Interviewer: The target is DNA gyrase subunit A from Pseudonocardia, possibly just one domain of it.
Target sequence: MRPEGPQFSPEEHAEQLRLARERLAQLESLDLALGRWREVVEAIAASANRAEAVAALRGLLGVDENGAHSIVQLQWARLTRDTVGHIRQEIEEIRRDIDQLGG
Starting nanobody, numbered sequentially along the chain: QVQLQESGGGLVQPGGSLRLSCAASGLTSSTRYLGWFRQAPGKEREFVAMISRASGVADYADSVKGRFTISRDNGKNTVYLQMDSLKPEDTAVYYCAAGTGRAVYFYYARFIDSWGQGTQVTVSS

Structure prediction before any mutation:
Amino acid sequence: MRPEGPQFSPEEHAEQLRLARERLAQLESLDLALGRWREVVEAIAASANRAEAVAALRGLLGVDENGAHSIVQLQWARLTRDTVGHIRQEIEEIRRDIDQLGG
Amino acid sequence: QVQLQESGGGLVQPGGSLRLSCAASGLTSSTRYLGWFRQAPGKEREFVAMISRASGVADYADSVKGRFTISRDNGKNTVYLQMDSLKPEDTAVYYCAAGTGRAVYFYYARFIDSWGQGTQVTVSS
Repeated sequence: MRPEGPQFSPEEHAEQLRLARERLAQLESLDLALGRWREVVEAIAASANRAEAVAALRGLLGVDENGAHSIVQLQWARLTRDTVGHIRQEIEEIRRDIDQLGG
Repeated sequence: QVQLQESGGGLVQPGGSLRLSCAASGLTSSTRYLGWFRQAPGKEREFVAMISRASGVADYADSVKGRFTISRDNGKNTVYLQMDSLKPEDTAVYYCAAGTGRAVYFYYARFIDSWGQGTQVTVSS
């Protein structure tokens, strides 16, 4: 962990908080999908195209559009326990960053 | 030492596509993120996209979401940026970037540890 984060301007601070929250939502959507990967694969395979798959995943998992797009792009290799662990580690890092930014 | 080499830039009409490549060498375990920044004339370098080396999870600047896709080839340490539906405002020099900090630092050019030489992308009718 860096001892003291570099200084952010007020504009950078607000932008960084927004970006961190968006990335957190994305990572949480991926974690959810990886925990229900069989349902996700079935929903995608049953869809006629990418747009239908995105809509199906939003309904199935209750995730936003950015999260659903991230899930549709998920590679098979990301089902491994190492990858799930790295995603969960980054979730905790982003939550800490949001706390430090006042969010 | 980290070395990054971009390729794939060029001139394209609005609505067109380009695919940028970045060959990375000398990456260490401390390098956590790879990605792309761009610099338009008279502007500072701005974040475009990043990908986590550990998880492969990507993120994008709002201005390019839905149009650009970052990916990587695990076997060659090559990072790609697929750019579709290009607009004149995408005209810039595109730089490959490598960062050792947490994701929140990768959004800003001043926290990037290593840069490529840049490749010009021009979107013009």
All structures and binding changes here are computed, the changes judged by a structure prediction model's confidence in the interface, and nothing has been measured in a lab.

Interviewer: Start in CDR3. Is Arg110 to Phe a neutral change as far as predicted binding goes?

Designer: No, it's predicted to be strongly detrimental, so the starting design remains the working design. Arg110 on the binder forms a salt bridge with the target's Glu12, and its side chain also hydrogen-bonds to the backbone of the target's Gln7. Phe110 has no reliably placed contacts in the model. A likely reason is that an uncharged aromatic ring can't replace a positive charge beside an acidic residue.

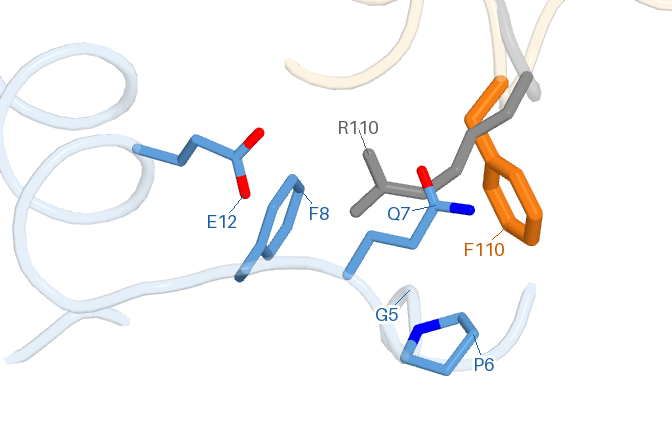
Arg110 to Phe, with the old side chain in gray, the new one in orange and target residues including Gln7, Phe8 and Glu12 in blue. Only one of the repeated predictions is pictured each time, with dashes for its possible hydrogen bonds; only those that persist from model to model count as bonds in the text.

Interviewer: Same position, different chemistry: I would like to know how the Arg110 to Gln variant compares with the working design in its predicted affinity for the target.

Designer: It is expected to match the working design closely, so nothing is carried forward. That is surprising, because Gln110 holds no steady contact with the target, and both the salt bridge to Glu12 and the bond to Gln7's backbone are gone. Elsewhere, the binder's Ser52 and Ser55 gain hydrogen bonds to the target's Glu90, while Tyr33 loses its own. Those shifts may compensate, but the contacts don't settle it. What the pair of variants does suggest is that a polar, uncharged side chain is tolerated here far better than Phe.

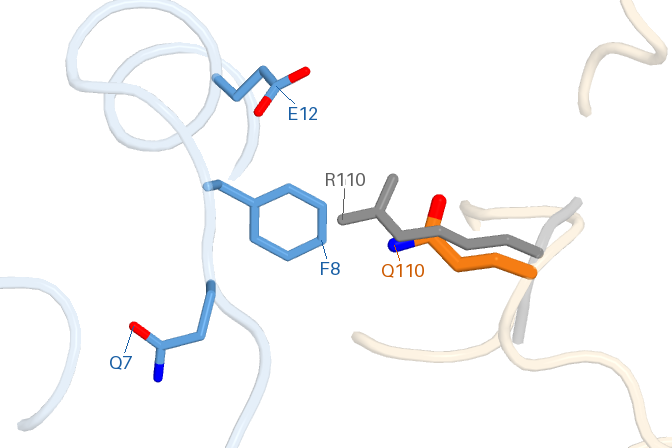
Arg110 to Gln, shown with the target's Gln7, Phe8 and Glu12.

Interviewer: Now Val104, also in CDR3. Tighter or looser predicted binding after Val104 to Thr?

Designer: Tighter, by the prediction, so Thr104 is carried forward. Val104 bonds through its backbone to the target's Gln16 and rests against Gln16 and Asp97. Thr104 keeps that backbone bond, adds a hydrogen bond to Gln16, and sits against the target's Leu19 and Ala20. The likely gain is that Thr is about the size of Val but has a hydroxyl to offer a polar neighbor. The change isn't free: the binder's Asp62 loses its salt bridge with the target's Arg18.

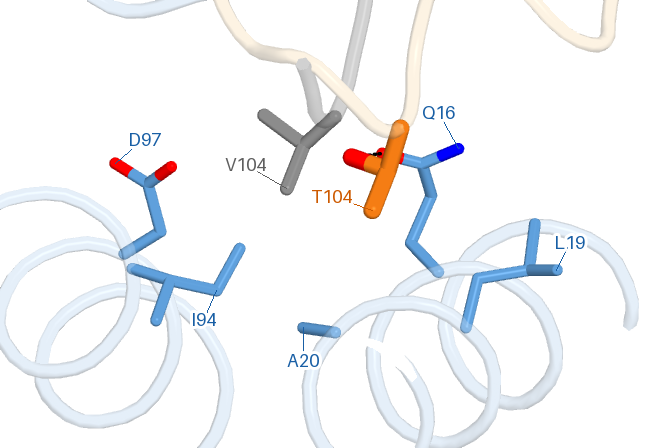
Val104 to Thr, shown with the target's Gln16, Leu19, Ala20, Ile94 and Asp97.

Interviewer: With Thr104 in place, would Tyr108 to Arg in CDR3 be considered an affinity-maturing change?

Designer: Yes, it is predicted to mature affinity, and Arg108 joins the working design. Tyr108 makes only light contact with the target's Glu12, Glu15, Gln16 and Leu19. Arg108 forms a salt bridge with Glu15. This stretch of the target is acidic, so a positive charge probably suits it better than a neutral ring. The neighboring Arg110 also regains its side-chain bond to Gln7's backbone.

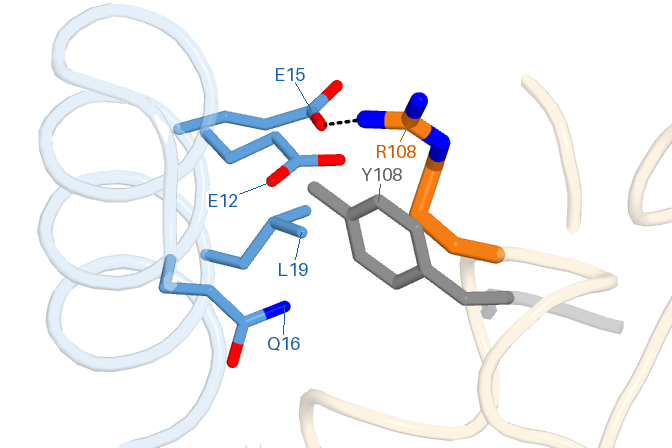
Tyr108 to Arg, shown with the target's Glu12, Glu15, Gln16 and Leu19.

Interviewer: Next door, is Tyr107 to Phe a neutral change as far as predicted binding goes?

Designer: No, it's predicted to be detrimental, so Tyr107 stays. Both side chains rest against the target's Leu19, and the only chemical difference is the hydroxyl that Phe lacks. The model shows no bond from that hydroxyl to the target, so the direct contacts don't explain the loss. Two hydrogen bonds do vanish elsewhere, from the binder's Lys65 to the target's Asn66 and from Arg102 to Gln100, though Tyr33 gains one to Glu90.

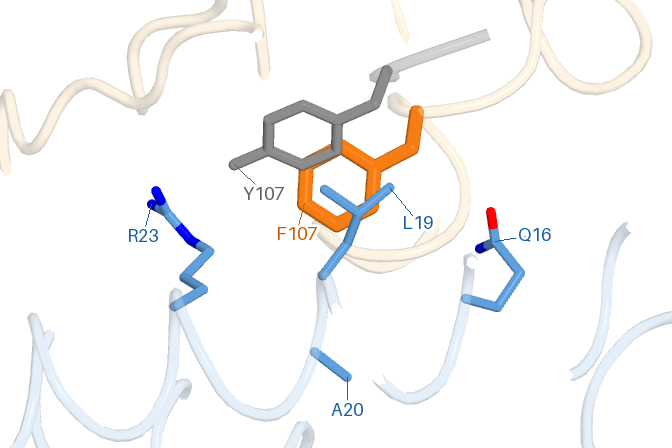
Tyr107 to Phe, shown with the target's Gln16, Leu19, Ala20 and Arg23.

Interviewer: Here is a pair: Val57 to Ile in CDR2 with Thr104 to Leu in CDR3. How does that variant compare with the working design in its predicted affinity?

Designer: It is expected to outperform the working design, so both substitutions are carried forward. Val57 sits against the target's Leu27, Leu30 and Ile87. Ile57 keeps all three neighbors and adds a backbone bond to Arg23. Leu104 gives up Thr's side-chain bond to Gln16 but keeps the backbone one, and now touches the target's Phe8, Gln16, Ala20 and Asp97. Larger hydrophobic side chains plausibly fill both places better, but this variant alone can't divide the credit.

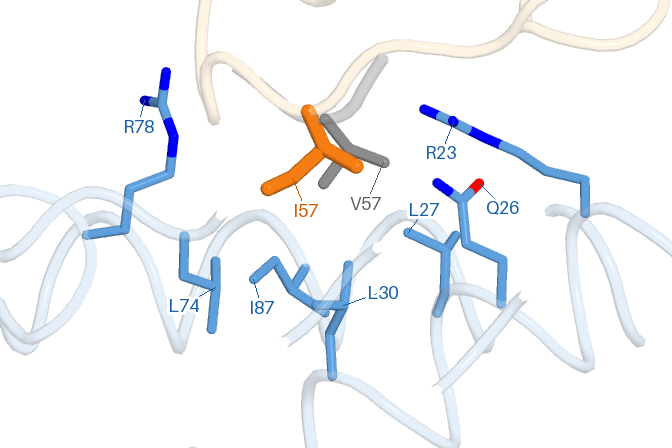
Val57 to Ile, shown with the target's Arg23, Leu27, Leu30 and Ile87 among others.

Interviewer: Suppose position 104 goes back, with a second change in the same loop: Arg102 to Asn plus Leu104 to Thr. Tighter or looser predicted binding?

Designer: Looser, according to the model, so both originals stay. Arg102 lies against the target's Glu93 and forms a salt bridge with Asp97. Asn102 still reaches both residues, but with a hydrogen bond to Asp97 in place of the salt bridge. Thr104 loses Leu's contacts with Phe8 and Ala20. Lost charge and lost hydrophobic surface could each contribute, and the pair doesn't separate them.

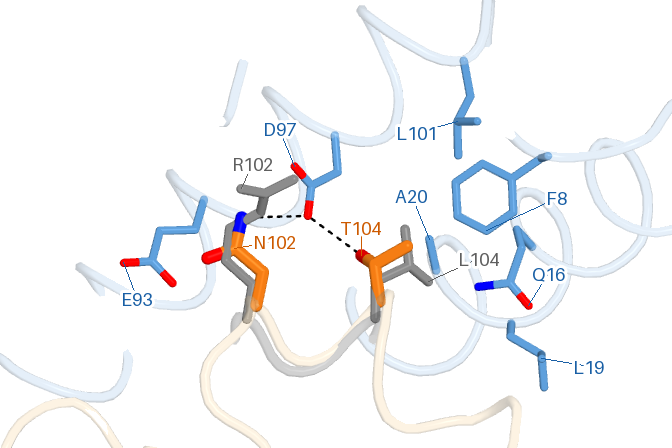
Leu104 to Thr and Arg102 to Asn, shown with the target's Phe8, Gln16, Ala20, Glu93 and Asp97 among others.

Interviewer: Would Leu104 to Thr combined with Tyr105 to Phe be considered an affinity-maturing change?

Designer: No, it is predicted to erode affinity, and by a large margin, so the working design is unchanged. Thr104 bonds to Gln16 again but drops Leu's contacts with Phe8 and Asp97. Tyr105's side chain bonds to the backbone of the target's Glu4 and Pro6, and Phe105 cannot, keeping only its contact with Phe8. Either loss might matter, and here they come together.

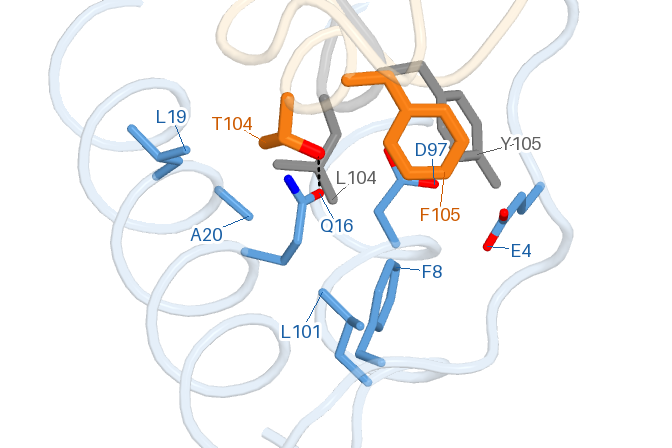
Leu104 to Thr and Tyr105 to Phe, shown with the target's Glu4, Phe8, Gln16, Ala20 and Asp97 among others.

Interviewer: Over to the other loops. Is Arg32 to Trp in CDR1, together with Ala54 to Thr in CDR2, neutral as far as predicted binding goes?

Designer: No, it's predicted to be detrimental, and neither is kept. Arg32 forms a salt bridge with the target's Glu93, whereas Trp32 only grazes Glu93 and Gln89. Position 54 rests against the target's His86 before and after. The lost charge pairing is the more visible change, though the two substitutions weren't tested apart.

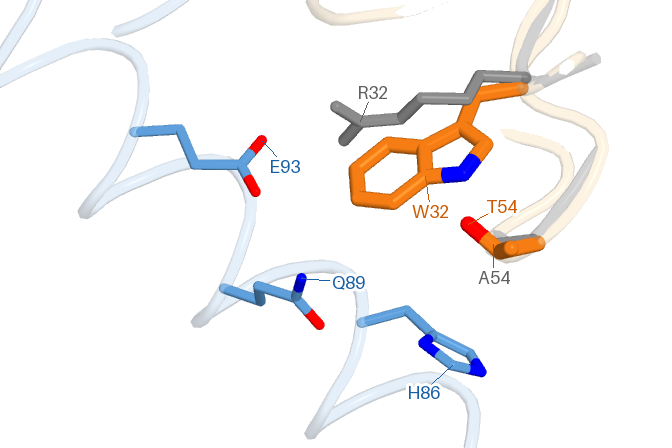
Arg32 to Trp and Ala54 to Thr, shown with the target's His86, Gln89 and Glu93.

Interviewer: Back to position 110, now in the improved background. How does the Arg110 to His variant compare with the working design in predicted affinity?

Designer: It is expected to fall short, so Arg110 stays. His110 keeps a hydrogen bond to the target's Glu12 but loses the bond to Gln7's backbone. Across the variants here, both aromatic rings do worse than Arg, while the flexible Gln held level in the starting background. Side-chain shape may therefore matter as well as charge.

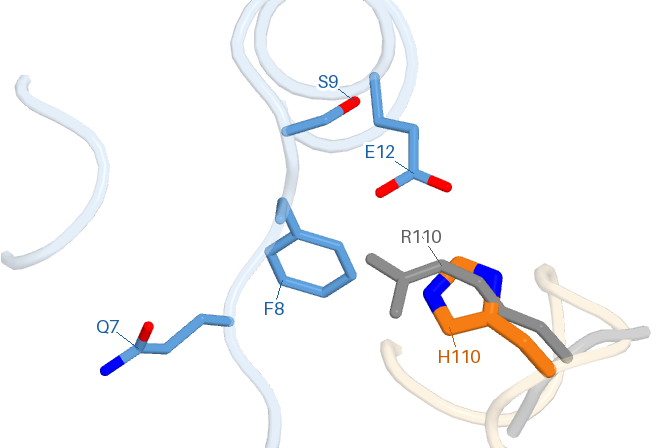
Arg110 to His, shown with the target's Gln7, Phe8, Ser9 and Glu12.

Interviewer: In CDR2, tighter or looser predicted binding after Ile57 to Leu?

Designer: Looser, in the model's view, so Ile57 remains. Leu57 still touches the target's Leu27 and Leu30 and adds Gln26, but it loses Ile87 and the backbone bond to Arg23. The two side chains are equally hydrophobic and differ in where they branch, so shape is the probable reason.

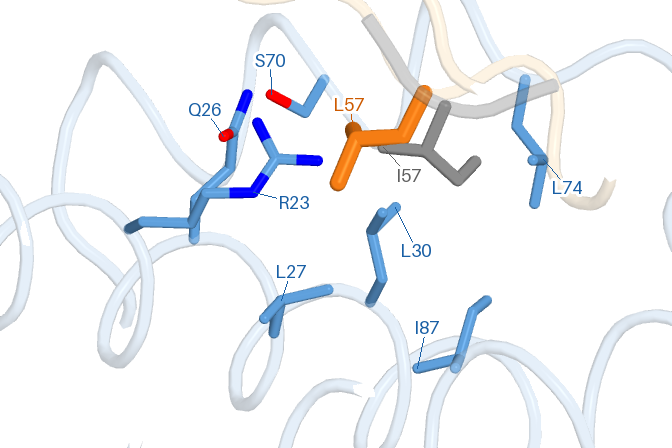
Ile57 to Leu, shown with the target's Arg23, Gln26, Leu27, Leu30 and Ile87 among others.

Interviewer: Would Arg32 to Val with Tyr105 to His be considered an affinity-maturing change?

Designer: No, it is predicted to erode affinity, and both originals stay. Val32 has no steady contact with the target, so the salt bridge to Glu93 is lost. His105 still touches Phe8 but loses the bonds to the backbone of Glu4 and Pro6. The missing charge at 32 is a reasonable suspect, but the pair leaves it unproven.

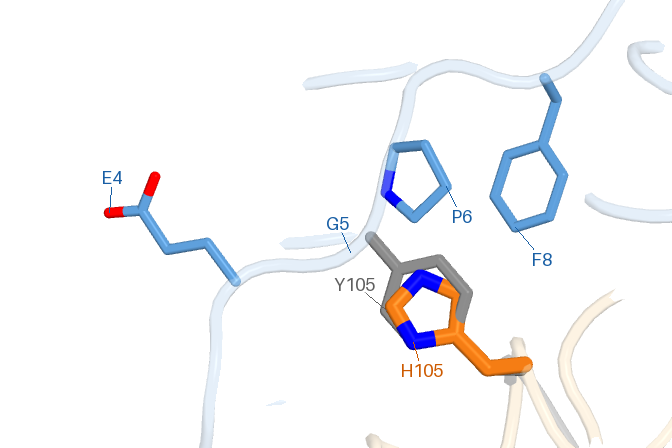
Tyr105 to His, shown with the target's Glu4, Gly5, Pro6 and Phe8.

Interviewer: Then take Tyr105 to Phe by itself. Is it neutral as far as predicted binding goes?

Designer: Yes, it's predicted to be about neutral, and Tyr105 is retained. Phe105 loses the hydroxyl's bonds to the backbone of Glu4 and Pro6, yet stays against the target's Phe8 and gains Gln7. The aromatic ring probably does most of the work here. This also casts the earlier pair in a new light: with Phe105 roughly harmless alone, the large loss points toward Thr104, or toward the two acting together.

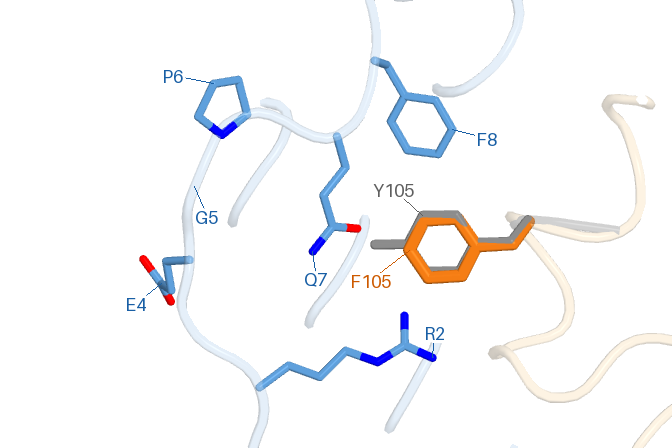
Tyr105 to Phe, shown with the target's Glu4, Pro6, Gln7 and Phe8 among others.

Interviewer: How does the variant with Ser55 to Asp in CDR2 and Arg108 to Pro in CDR3 compare with the working design in predicted affinity?

Designer: It is expected to fall far short, so neither is kept. Ser55 bonds through its backbone to the target's Arg78. Arg108 now pairs with Glu12, bonds to Gln16 and touches Phe8. Neither new residue is placed reliably, so the contacts can't apportion the blame. Pro certainly can't supply Arg's positive charge.

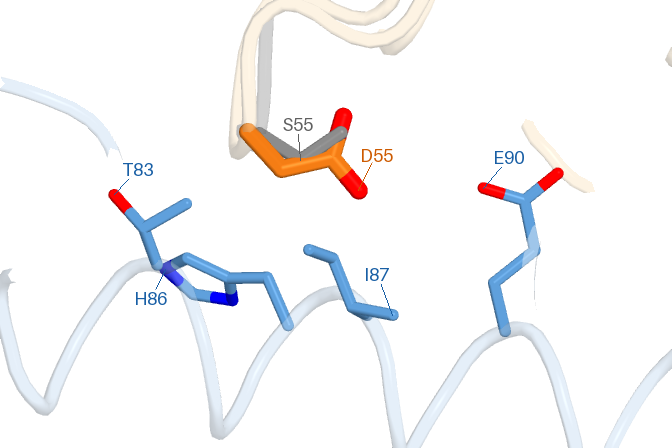
Ser55 to Asp, with the variant laid onto the earlier design's pose, shown with the target's Thr83, His86, Ile87 and Glu90.

Interviewer: Tighter or looser predicted binding after Arg108 to Thr with Arg110 to Phe?

Designer: Much looser, by the prediction, and both arginines stay. Thr108 just brushes Phe8 and Gln16, and Phe110 sits against the target's Gly5 and Pro6. Both salt bridges to Glu12 disappear, which is the likeliest reason. Phe110 was already very costly alone in the starting background, so Thr108's share is unknown.

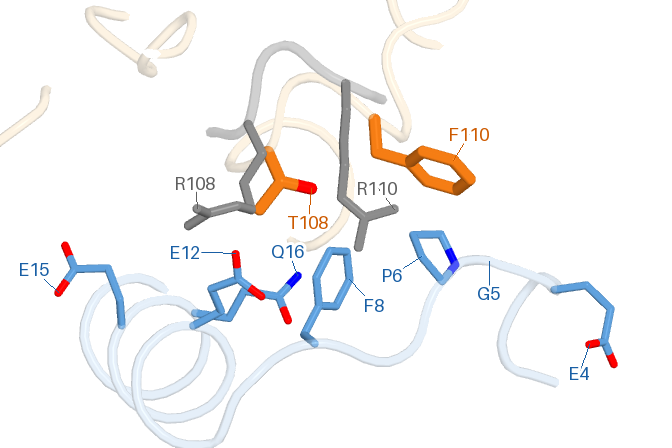
Arg108 to Thr and Arg110 to Phe, shown with the target's Gly5, Pro6, Phe8, Glu12 and Gln16 among others.

Interviewer: And would Arg102 to Asn, alone, be considered an affinity-maturing change?

Designer: No, it is predicted to erode affinity, so Arg102 stays. Asn102 keeps a hydrogen bond to Asp97 but loses the salt bridge and the contact with Glu93. A shorter, uncharged side chain probably serves this acidic patch less well.

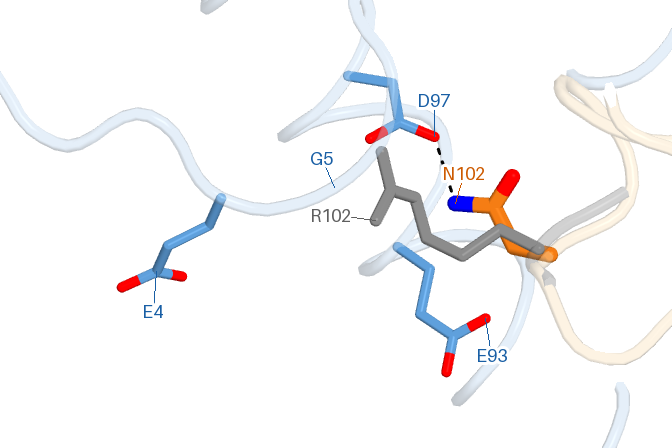
Arg102 to Asn, shown with the target's Glu4, Gly5, Glu93 and Asp97.

Interviewer: Which design stands at the end?

Designer: The one carrying Val57 to Ile, Val104 to Leu (by way of Thr) and Tyr108 to Arg. It is predicted to bind far better than the start.
Final design: QVQLQESGGGLVQPGGSLRLSCAASGLTSSTRYLGWFRQAPGKEREFVAMISRASGIADYADSVKGRFTISRDNGKNTVYLQMDSLKPEDTAVYYCAAGTGRALYFYRARFIDSWGQGTQVTVSS

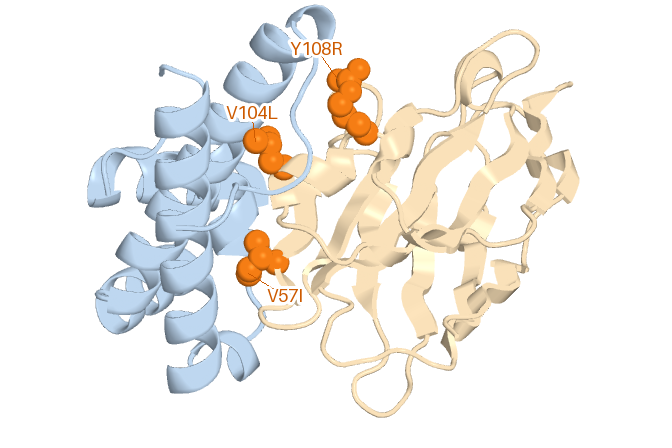
The whole final complex, with the target in pale blue, the binder in pale orange and the side chains that differ from the start as orange spheres.

Interviewer: So what does this target want from a binder?

Designer: The predictions favor positive charge facing its acidic residues. Arg102 is the best supported, since Asn is worse there even alone. Arg108 improves on Tyr, while its replacements by Pro and Thr were tested only alongside other changes. At 110, Arg or perhaps Gln is favored, and Phe and His are best avoided. Arg32 looks useful opposite Glu93, but both of its replacements came with a second substitution.

Between those charges, the predictions favor well-shaped hydrophobic contacts. Position 57 prefers Ile to Leu. Position 104 seems to prefer Leu to Thr, though that swap was never made alone. Position 105 accepts Tyr or Phe, with His unresolved, and 107 should keep Tyr, for reasons the contacts don't show.